A lone tryptophan sits in a loop beside a largely nonpolar stretch of helices in the target, a heavy metal-responsive transcriptional regulator from Cyanophyceae. A nanobody directed at this surface was varied a few residues at a time. All structures were modelled, and all effects on binding were computed from them rather than measured.

Target sequence: MLIGELAKKTGLTKDTIRFYEKRGLIESQERQAGMRTYMDFSPEMLDRVAMIVQGKSLGFTLSEMKHLMDTWGNMEMPIAEKLKIIDSKLDEITDKMKQLEQIKNYLTTKRNKVIQASKN

Starting nanobody: DVQLVESGGGLVQPGGSLRLSCAASGFTFSLVSMGWFRQAPGKEREFIGAIRALSGSTYYADSEQGRFTISRDNSKNTLYLQMNSLRPEDTAVYYCAKGAFFAGSYPSESDYDYWGQGTLVTVSS

This is the structural model for those sequences.
Amino acid sequence: MLIGELAKKTGLTKDTIRFYEKRGLIESQERQAGMRTYMDFSPEMLDRVAMIVQGKSLGFTLSEMKHLMDTWGNMEMPIAEKLKIIDSKLDEITDKMKQLEQIKNYLTTKRNKVIQASKN
Amino acid sequence: DVQLVESGGGLVQPGGSLRLSCAASGFTFSLVSMGWFRQAPGKEREFIGAIRALSGSTYYADSEQGRFTISRDNSKNTLYLQMNSLRPEDTAVYYCAKGAFFAGSYPSESDYDYWGQGTLVTVSS
């Protein structure tokens, strides 16, 4: 399919699709139509875009997604390697939650101080 | 919350047809691969087939005999299983399942993270 159809079916812009291709997340094949060349995306690229969108919603960066799609999509990846990837992301999320909890505690204390000052 | 609700099951004569539906909510249905399984009394749950998210390509168990067709309607968040030429051995509880993130193309239960409650199909005269 042409890039316009891929954009329409995925809900992405053509610029986002070109960016994903430049990053190696999706691919096209050059085709000839007379003296013209155009880029053709296989139907499989629809499923790769779906994976990218899902991964981003889980907090993965595009670089992490490229690694996952190059390795995890391979049916031969050992369970231990799959667990290592999941555990690394869980550790990252746990650290972020700790940081957010510290900020929440600070703002809660500040809010209470503002309320007490208003009663005076 | 993810919810999958199967419907369309019931009693049908041998040689008959049924279309099962699975209403999905709580996730972006169009971005997720979906599968159908069944479990006959006293047997393990058996993979029937799966359908890819955006491409809509289907994959059926090697034992599938061409009698069943999986389809989806992303505008209705609904998965379908068309069953034709039904036989008494097709009697089972039929389950729809939501594909997990980075699910492989394996016909494994571990490729799916949420399941419906099932709908009973009975094929008997």
């Amino acid at each position: 399919m042409l890039i316009g159809e891929l954009a329409k079916k995925t809900g992405l812009t053509k610029d986002t699709i070109r960016f994903y291709e430049k990053r190696g997340l999706i691919e096209s094949q050059e085709r000839q139509a007379g003296m013209r060349t155009y880029m053709d995306f296989s139907p499989e690229m629809l499923d790769r875009v779906a994976m990218i969108v899902q991964g981003k919603s889980l907090g993965f960066t595009l670089s992490e997604m490229k690694h996952l799609m190059d390795t995890w999509g391979n049916m031969e990846m050992p369970i231990a390697e799959k667990l290592k990837i999941i555990d690394s992301k869980l550790d990252e999320i746990t650290d972020k939650m700790k940081q957010l909890e510290q900020i929440k505690n600070y703002l809660t204390t500040k809010r209470n101080k503002v309320i007490q000052a208003s009663k005076n | 919350d993810v919810q999958l609700v199967e419907s369309g099951g019931g009693l049908v004569q041998p040689g008959g047809s049924l279309r099962l539906s699975c209403a999905a909510s709580g996730f972006t249905f169009s971005l997720v691969s979906m599968g159908w399984f069944r479990q006959a009394p006293g047997k393990e749950r058996e993979f029937i087939g799966a359908i890819r998210a955006l491409s809509g390509s289907t994959y059926y168990a090697d034992s599938e005999q061409g009698r069943f067709t999986i389809s989806r309607d992303n505008s209705k968040n609904t998965l379908y299983l068309q069953m034709n030429s039904l036989r008494p051995e097709d009697t089972a509880v039929y389950y729809c399942a939501k594909g997990a993130f980075f699910a492989g193309s394996y016909p494994s239960e571990s490729d799916y993270d949420y399941w419906g409650q099932g709908t009973l199909v009975t094929v008997s005269s």

Residues are numbered sequentially along each chain, not by an antibody scheme. In the starting model, the binder's CDR1 placed Leu31 against target Ala50 and Val53. In CDR2, Arg52 and Ser55 met target Asp47, while Leu54 covered target Leu46 and Ala50. From CDR3, Phe101 lay among target Gln54, Gly55, Leu58, Phe60 and Met65, and Phe102 reached the tryptophan, Trp72.

## L31Y and S55P

Combining L31Y with S55P gave a poorer predicted binder than the starting design, which was retained. The variant could not be placed reliably. Proline lacks the hydroxyl and backbone NH of binder Ser55, which had hydrogen-bonded to target Asp47, but the bulkier tyrosine may also have crowded target Ala50 and Val53.

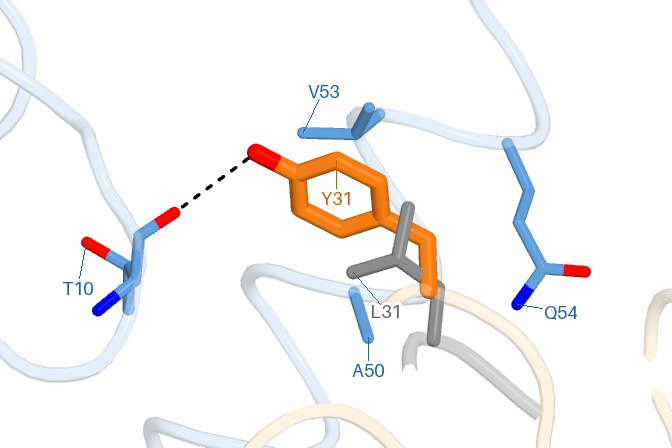
L31Y is shown with the old side chain gray, the new one orange, and target Thr10, Ala50, Val53 and Gln54 blue. Dashes in these pictures mark polar contacts in a single prediction; the text counts only contacts that most of the models share.

## V32G and A53T

Predicted binding was reduced by V32G with A53T, and neither was kept. Binder Val32 had only grazed target Gln54, as binder Ala53 had target Asp47 and Ala50. These slight contacts did not explain the loss, and the variant's placement was uncertain.

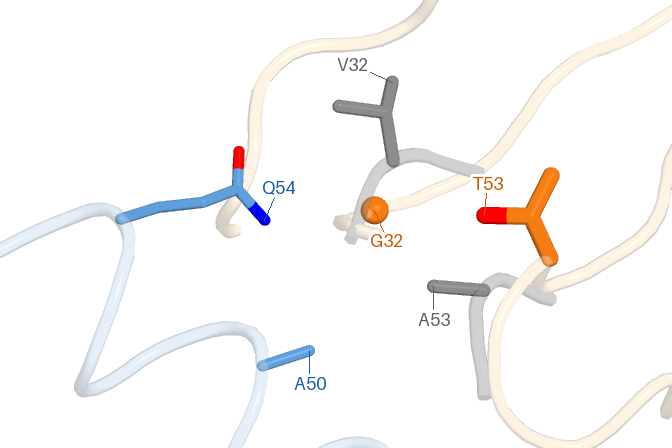
V32G and A53T are overlaid on the earlier pose near target Ala50 and Gln54.

## L54K, S55M and G104F

The set L54K, S55M and G104F was computed to be strongly unfavorable and was discarded. No dependable binding geometry emerged. Lysine plausibly brought charge against nonpolar target Leu46 and Ala50, while methionine removed the hydroxyl facing target Asp47. Phenylalanine added bulk where binder Gly104 had merely brushed target Met75.

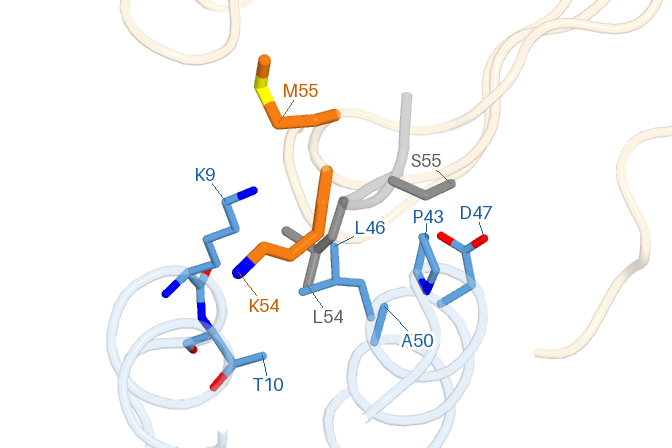
L54K and S55M are overlaid on the earlier pose near target Pro43, Leu46, Asp47 and Ala50.

## F102L

F102L alone produced a better predicted binder, which became the best design so far. The CDR3 phenylalanine had touched target Met51, Met65, Leu68, Met69 and Trp72, with a backbone hydrogen bond to Trp72. Leucine kept only the packing against Met51, Leu68 and Trp72. The contacts therefore did not account for the gain, although a smaller hydrophobic side chain may have fitted with less strain.

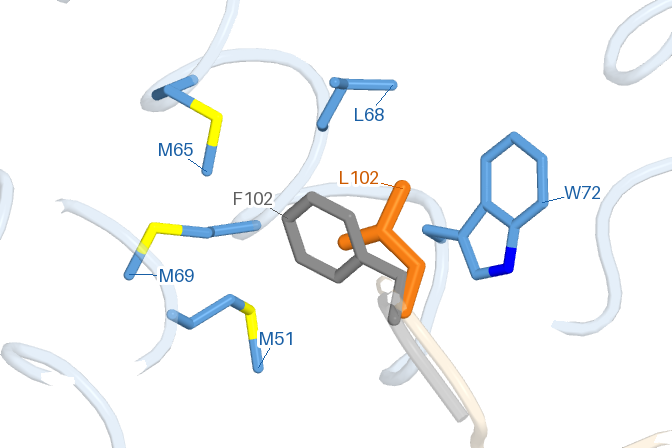
F102L is shown among target Met51, Met65, Leu68, Met69 and Trp72.

## R52S, L54F and F101Y

Adding R52S, L54F and F101Y greatly reduced predicted binding, so the F102L design stood. The new complex was too uncertain to inspect. Serine could not preserve the salt bridge between binder Arg52 and target Asp47, and the larger side chains at binder positions 54 and 101 may have disturbed their nonpolar packing.

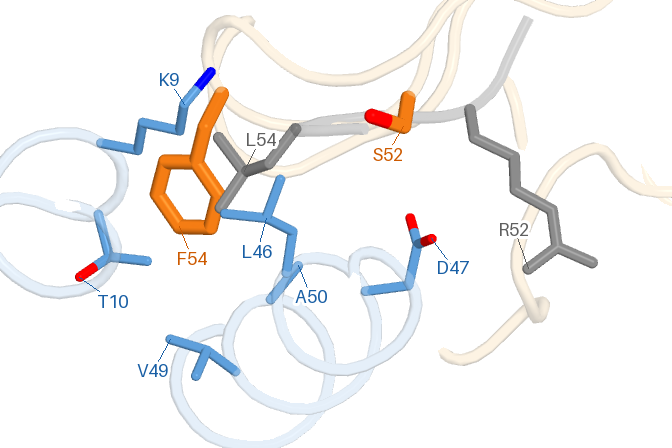
R52S and L54F are shown beside target Thr10, Leu46, Asp47 and Ala50.

## L54I and F101L

With L54I and F101L, the nanobody was a far poorer predicted binder, and both mutations were dropped. Although both preserved hydrophobic character, no reliable pose remained. Shape probably mattered: isoleucine branches closer to the backbone than leucine, and leucine cannot reproduce the broad ring that had lain against target Leu58, Phe60 and Met65.

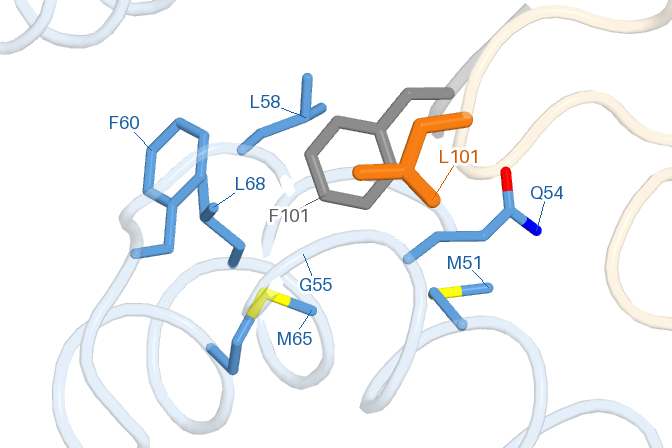
F101L is overlaid on the earlier pose among target Gln54, Gly55, Leu58, Phe60 and Met65.

## R52K and G104T

Predicted binding was improved by R52K with G104T, and both joined F102L in the best design so far. Binder Lys52 retained a positive charge and still lay against target Asp47, though without arginine's salt bridge. Neither glycine nor threonine at binder position 104 made a persistent contact at this stage, leaving the improvement unexplained.

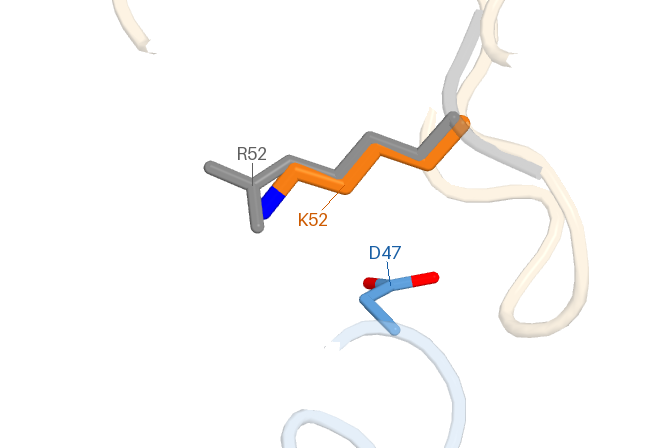
R52K is shown beside target Asp47.

## T28D, A53P and P107Y

Together, T28D, A53P and P107Y were computed to be favorable, and all were carried forward. Binder Pro53 rested against target Asp47, which alanine had scarcely reached, while binder positions 28 and 107 remained without stable contacts. Binder Ser55 gained contact with target Pro43, and binder Leu102 lost target Met51. Proline may have stiffened CDR2 in a suitable shape, but its contribution was not isolated.

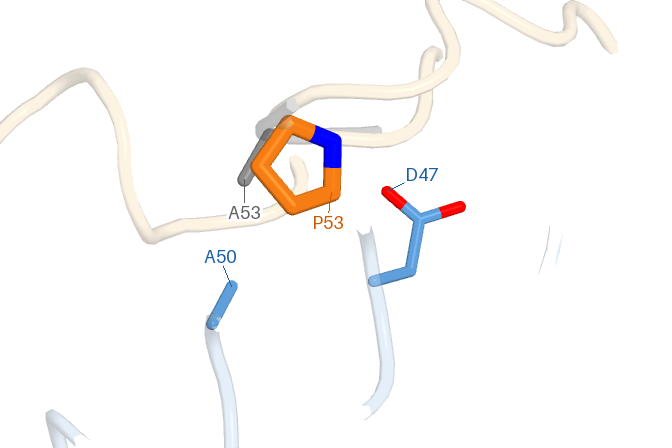
A53P is shown near target Asp47 and Ala50.

## S55F and F101Y

S55F paired with F101Y made a much poorer predicted binder, which was set aside. Its orientation on the target was unresolved. Phenylalanine replaced a small hydrogen-bonding partner of target Asp47 with a large ring, and tyrosine added a hydroxyl to the side chain facing target Leu58 and Phe60. Either could have been costly.

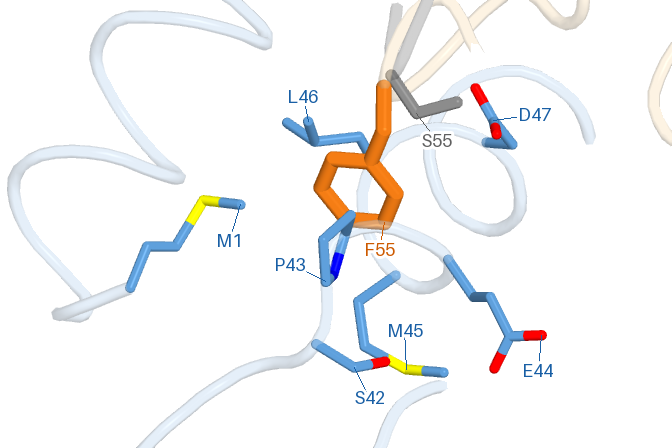
S55F is overlaid on the earlier pose near target Pro43, Leu46 and Asp47.

## S55K

On its own, S55K sharply reduced predicted binding and was rejected. Serine had touched target Pro43 and hydrogen-bonded to target Asp47 through both backbone and side chain, whereas lysine held no lasting contact. Binder Pro53 also lost its packing against Asp47, and binder Leu54 its backbone hydrogen bond to it. A complementary charge apparently could not replace the close fit of a small hydroxyl side chain.

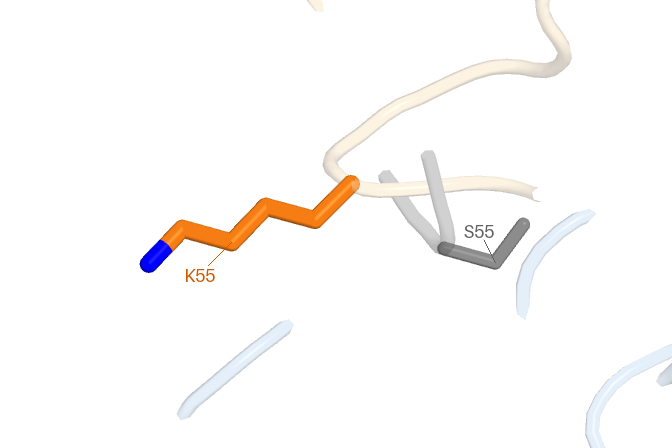
S55K is shown with the old binder laid onto the new pose and no target residue near enough to draw.

## L102S

The single mutation L102S was computed to be highly unfavorable, so leucine stayed. Serine made a backbone hydrogen bond to target Trp72 but gave up the packing against target Leu68 and Trp72. Taken with F102L, this suggested that the position could spare an aromatic ring but still needed substantial nonpolar surface.

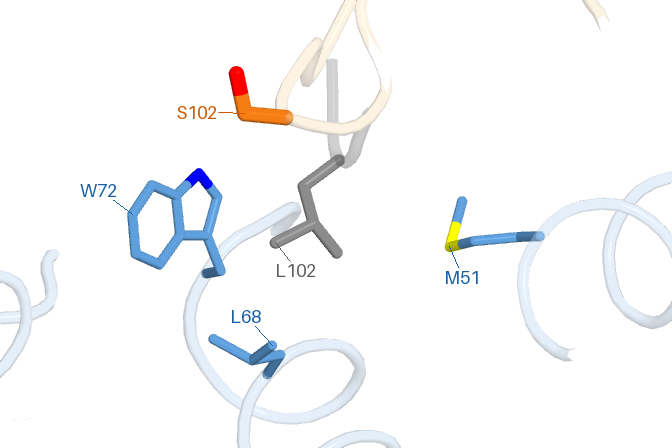
L102S is shown beside target Met51, Leu68 and Trp72.

## S105N and Y106L

S105N and Y106L left predicted binding essentially unchanged and were not adopted. Neither CDR3 position engaged the target consistently before or after, which probably explained the tolerance. Binder Leu102 regained target Met51 without evident benefit.

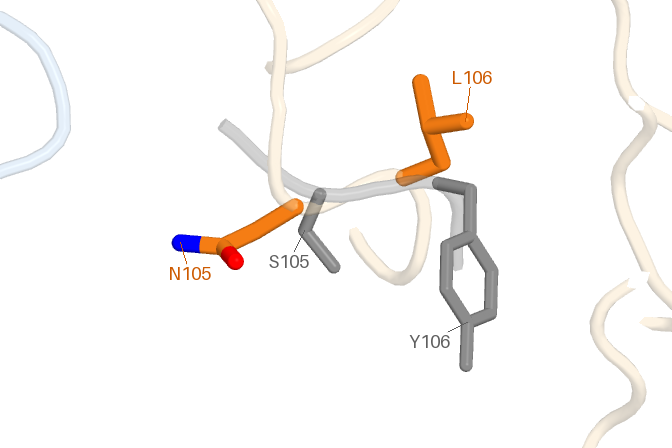
S105N and Y106L are shown with no target residue near enough to draw.

## L54Y and F101M

The design carrying L54Y and F101M was a poorer predicted binder and was not pursued. Tyrosine kept leucine's packing partners and added target Val49, but lost the backbone hydrogen bond to target Asp47. Methionine held target Gln54 and Leu58 while releasing Gly55, Phe60 and Met65.

Nearby, binder Pro53 and Ser55 lost contacts, binder Lys52 formed a salt bridge with target Asp47, and binder Leu102 reached target Gln54 and Leu58. The new interactions seemingly did not make up for those lost.

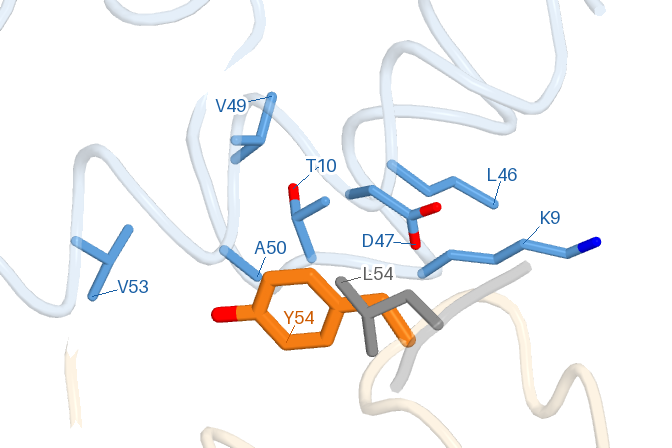
L54Y is shown near target Thr10, Leu46, Asp47, Val49 and Ala50.

## L31Y, L54Y and L102E

Predicted binding fell steeply with L31Y, L54Y and L102E, and the leucines were retained. No trustworthy complex was obtained. Glutamate would have placed charge against target Leu68 and Trp72, a likely penalty, although each tyrosine had also appeared in an earlier unfavorable design.

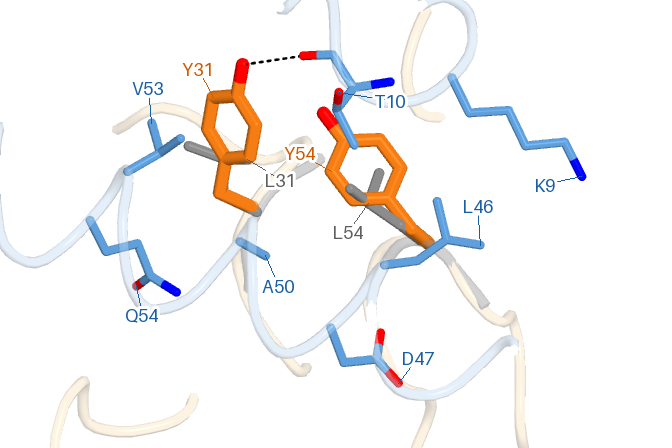
L31Y and L54Y are shown beside target Thr10, Leu46, Ala50, Val53 and Gln54.

## L31Q, K52E and L102N

L31Q, K52E and L102N yielded a far poorer predicted binder, and none was kept. Without a settled pose, the causes could only be inferred. Polar amides replaced leucines that had covered target Ala50, Val53, Leu68 and Trp72, and glutamate may have been repelled by target Asp47.

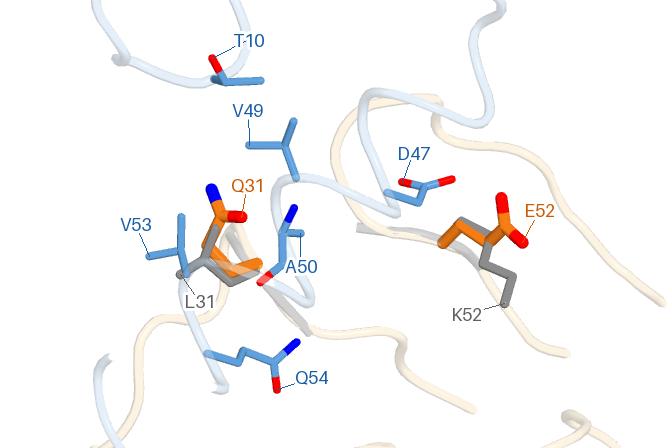
L31Q and K52E are overlaid on the earlier pose near target Asp47, Ala50, Val53 and Gln54.

## L54K and L102I

The pair L54K and L102I was computed to be very unfavorable and was discarded. Lysine still touched target Leu46 and Ala50 but traded packing against Thr10 for Asp47. Isoleucine exchanged target Leu68 for Met51 and added a backbone hydrogen bond to Trp72, while binder Leu31 lost its own to target Gln54. Partial burial of the lysine charge or the altered branching may have outweighed the surviving contacts.

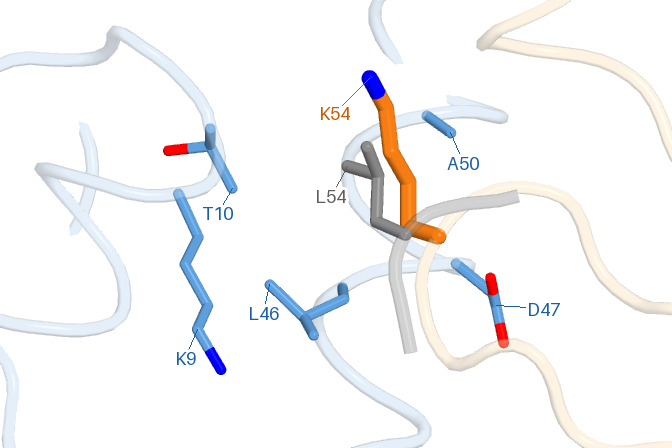
L54K is shown near target Lys9, Thr10, Leu46, Asp47 and Ala50.

## V32H

After V32H, predicted binding was about the same, and the best design so far kept its valine. Histidine lay more fully against target Gln54, and binder Leu102 gained a backbone hydrogen bond to target Trp72. These added contacts brought no clear advantage.

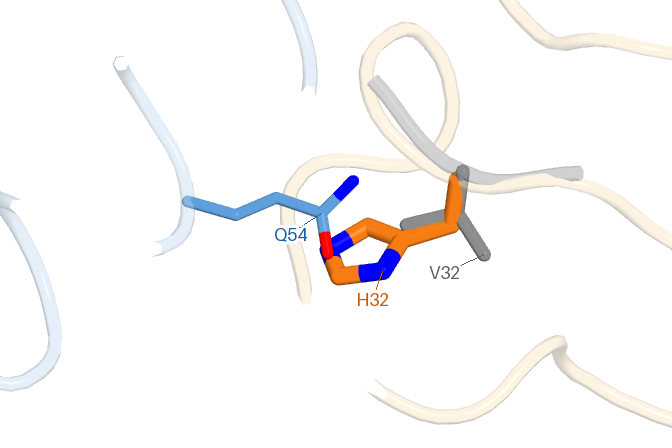
V32H is shown beside target Gln54.

## L31V and F101R

L31V with F101R greatly reduced predicted binding, and neither was carried forward. The variant found no convincing placement. Arginine would have introduced charge among target Leu58, Phe60 and Met65, and the shorter valine may have struggled to reach target Ala50 and Val53.

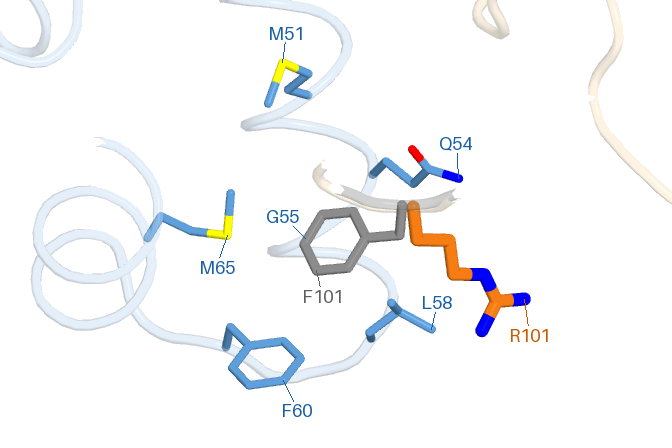
F101R is shown among target Gln54, Gly55, Leu58, Phe60 and Met65.

## The final design

The best design overall carried T28D, R52K, A53P, F102L, G104T and P107Y. It was a far better predicted binder than the starting nanobody, and its interface was modelled with moderate confidence. In this model, binder Thr104 also lay against target Trp72 and Gly73.

Final sequence: DVQLVESGGGLVQPGGSLRLSCAASGFDFSLVSMGWFRQAPGKEREFIGAIKPLSGSTYYADSEQGRFTISRDNSKNTLYLQMNSLRPEDTAVYYCAKGAFLATSYYSESDYDYWGQGTLVTVSS

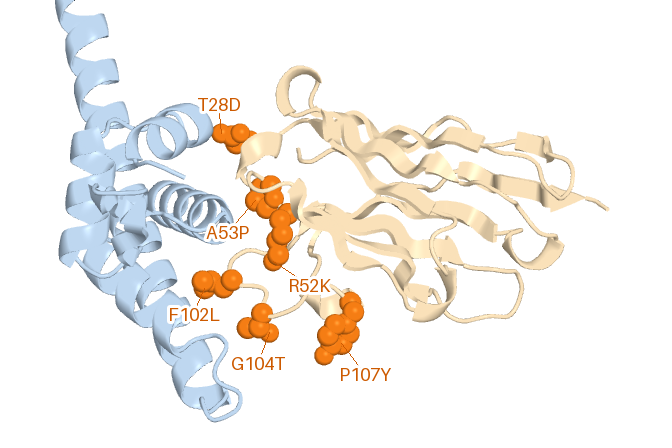
The final complex is shown with the target pale blue, the binder pale orange, and side chains that differ from the start as orange spheres.

The predictions favored nonpolar binder side chains of particular shapes: Leu31 against target Ala50 and Val53, Leu54 against target Thr10, Leu46 and Ala50, Phe101 among target Leu58, Phe60 and Met65, and Leu102 against target Leu68 and Trp72. The evidence was most direct at position 102, since positions 31, 54 and 101 were changed only in combinations. Around target Asp47, they favored a small hydrogen-bonding serine at binder position 55, accompanied by Lys52 and Pro53.

They argued against lysine at binder position 55 and serine at 102, and, less directly, against charge or extra bulk at the nonpolar positions and an acid facing target Asp47. Binder positions 32, 105 and 106 tolerated the changes tried. Overall, predicted binding appeared to depend more on how well side chains fitted than on adding contacts.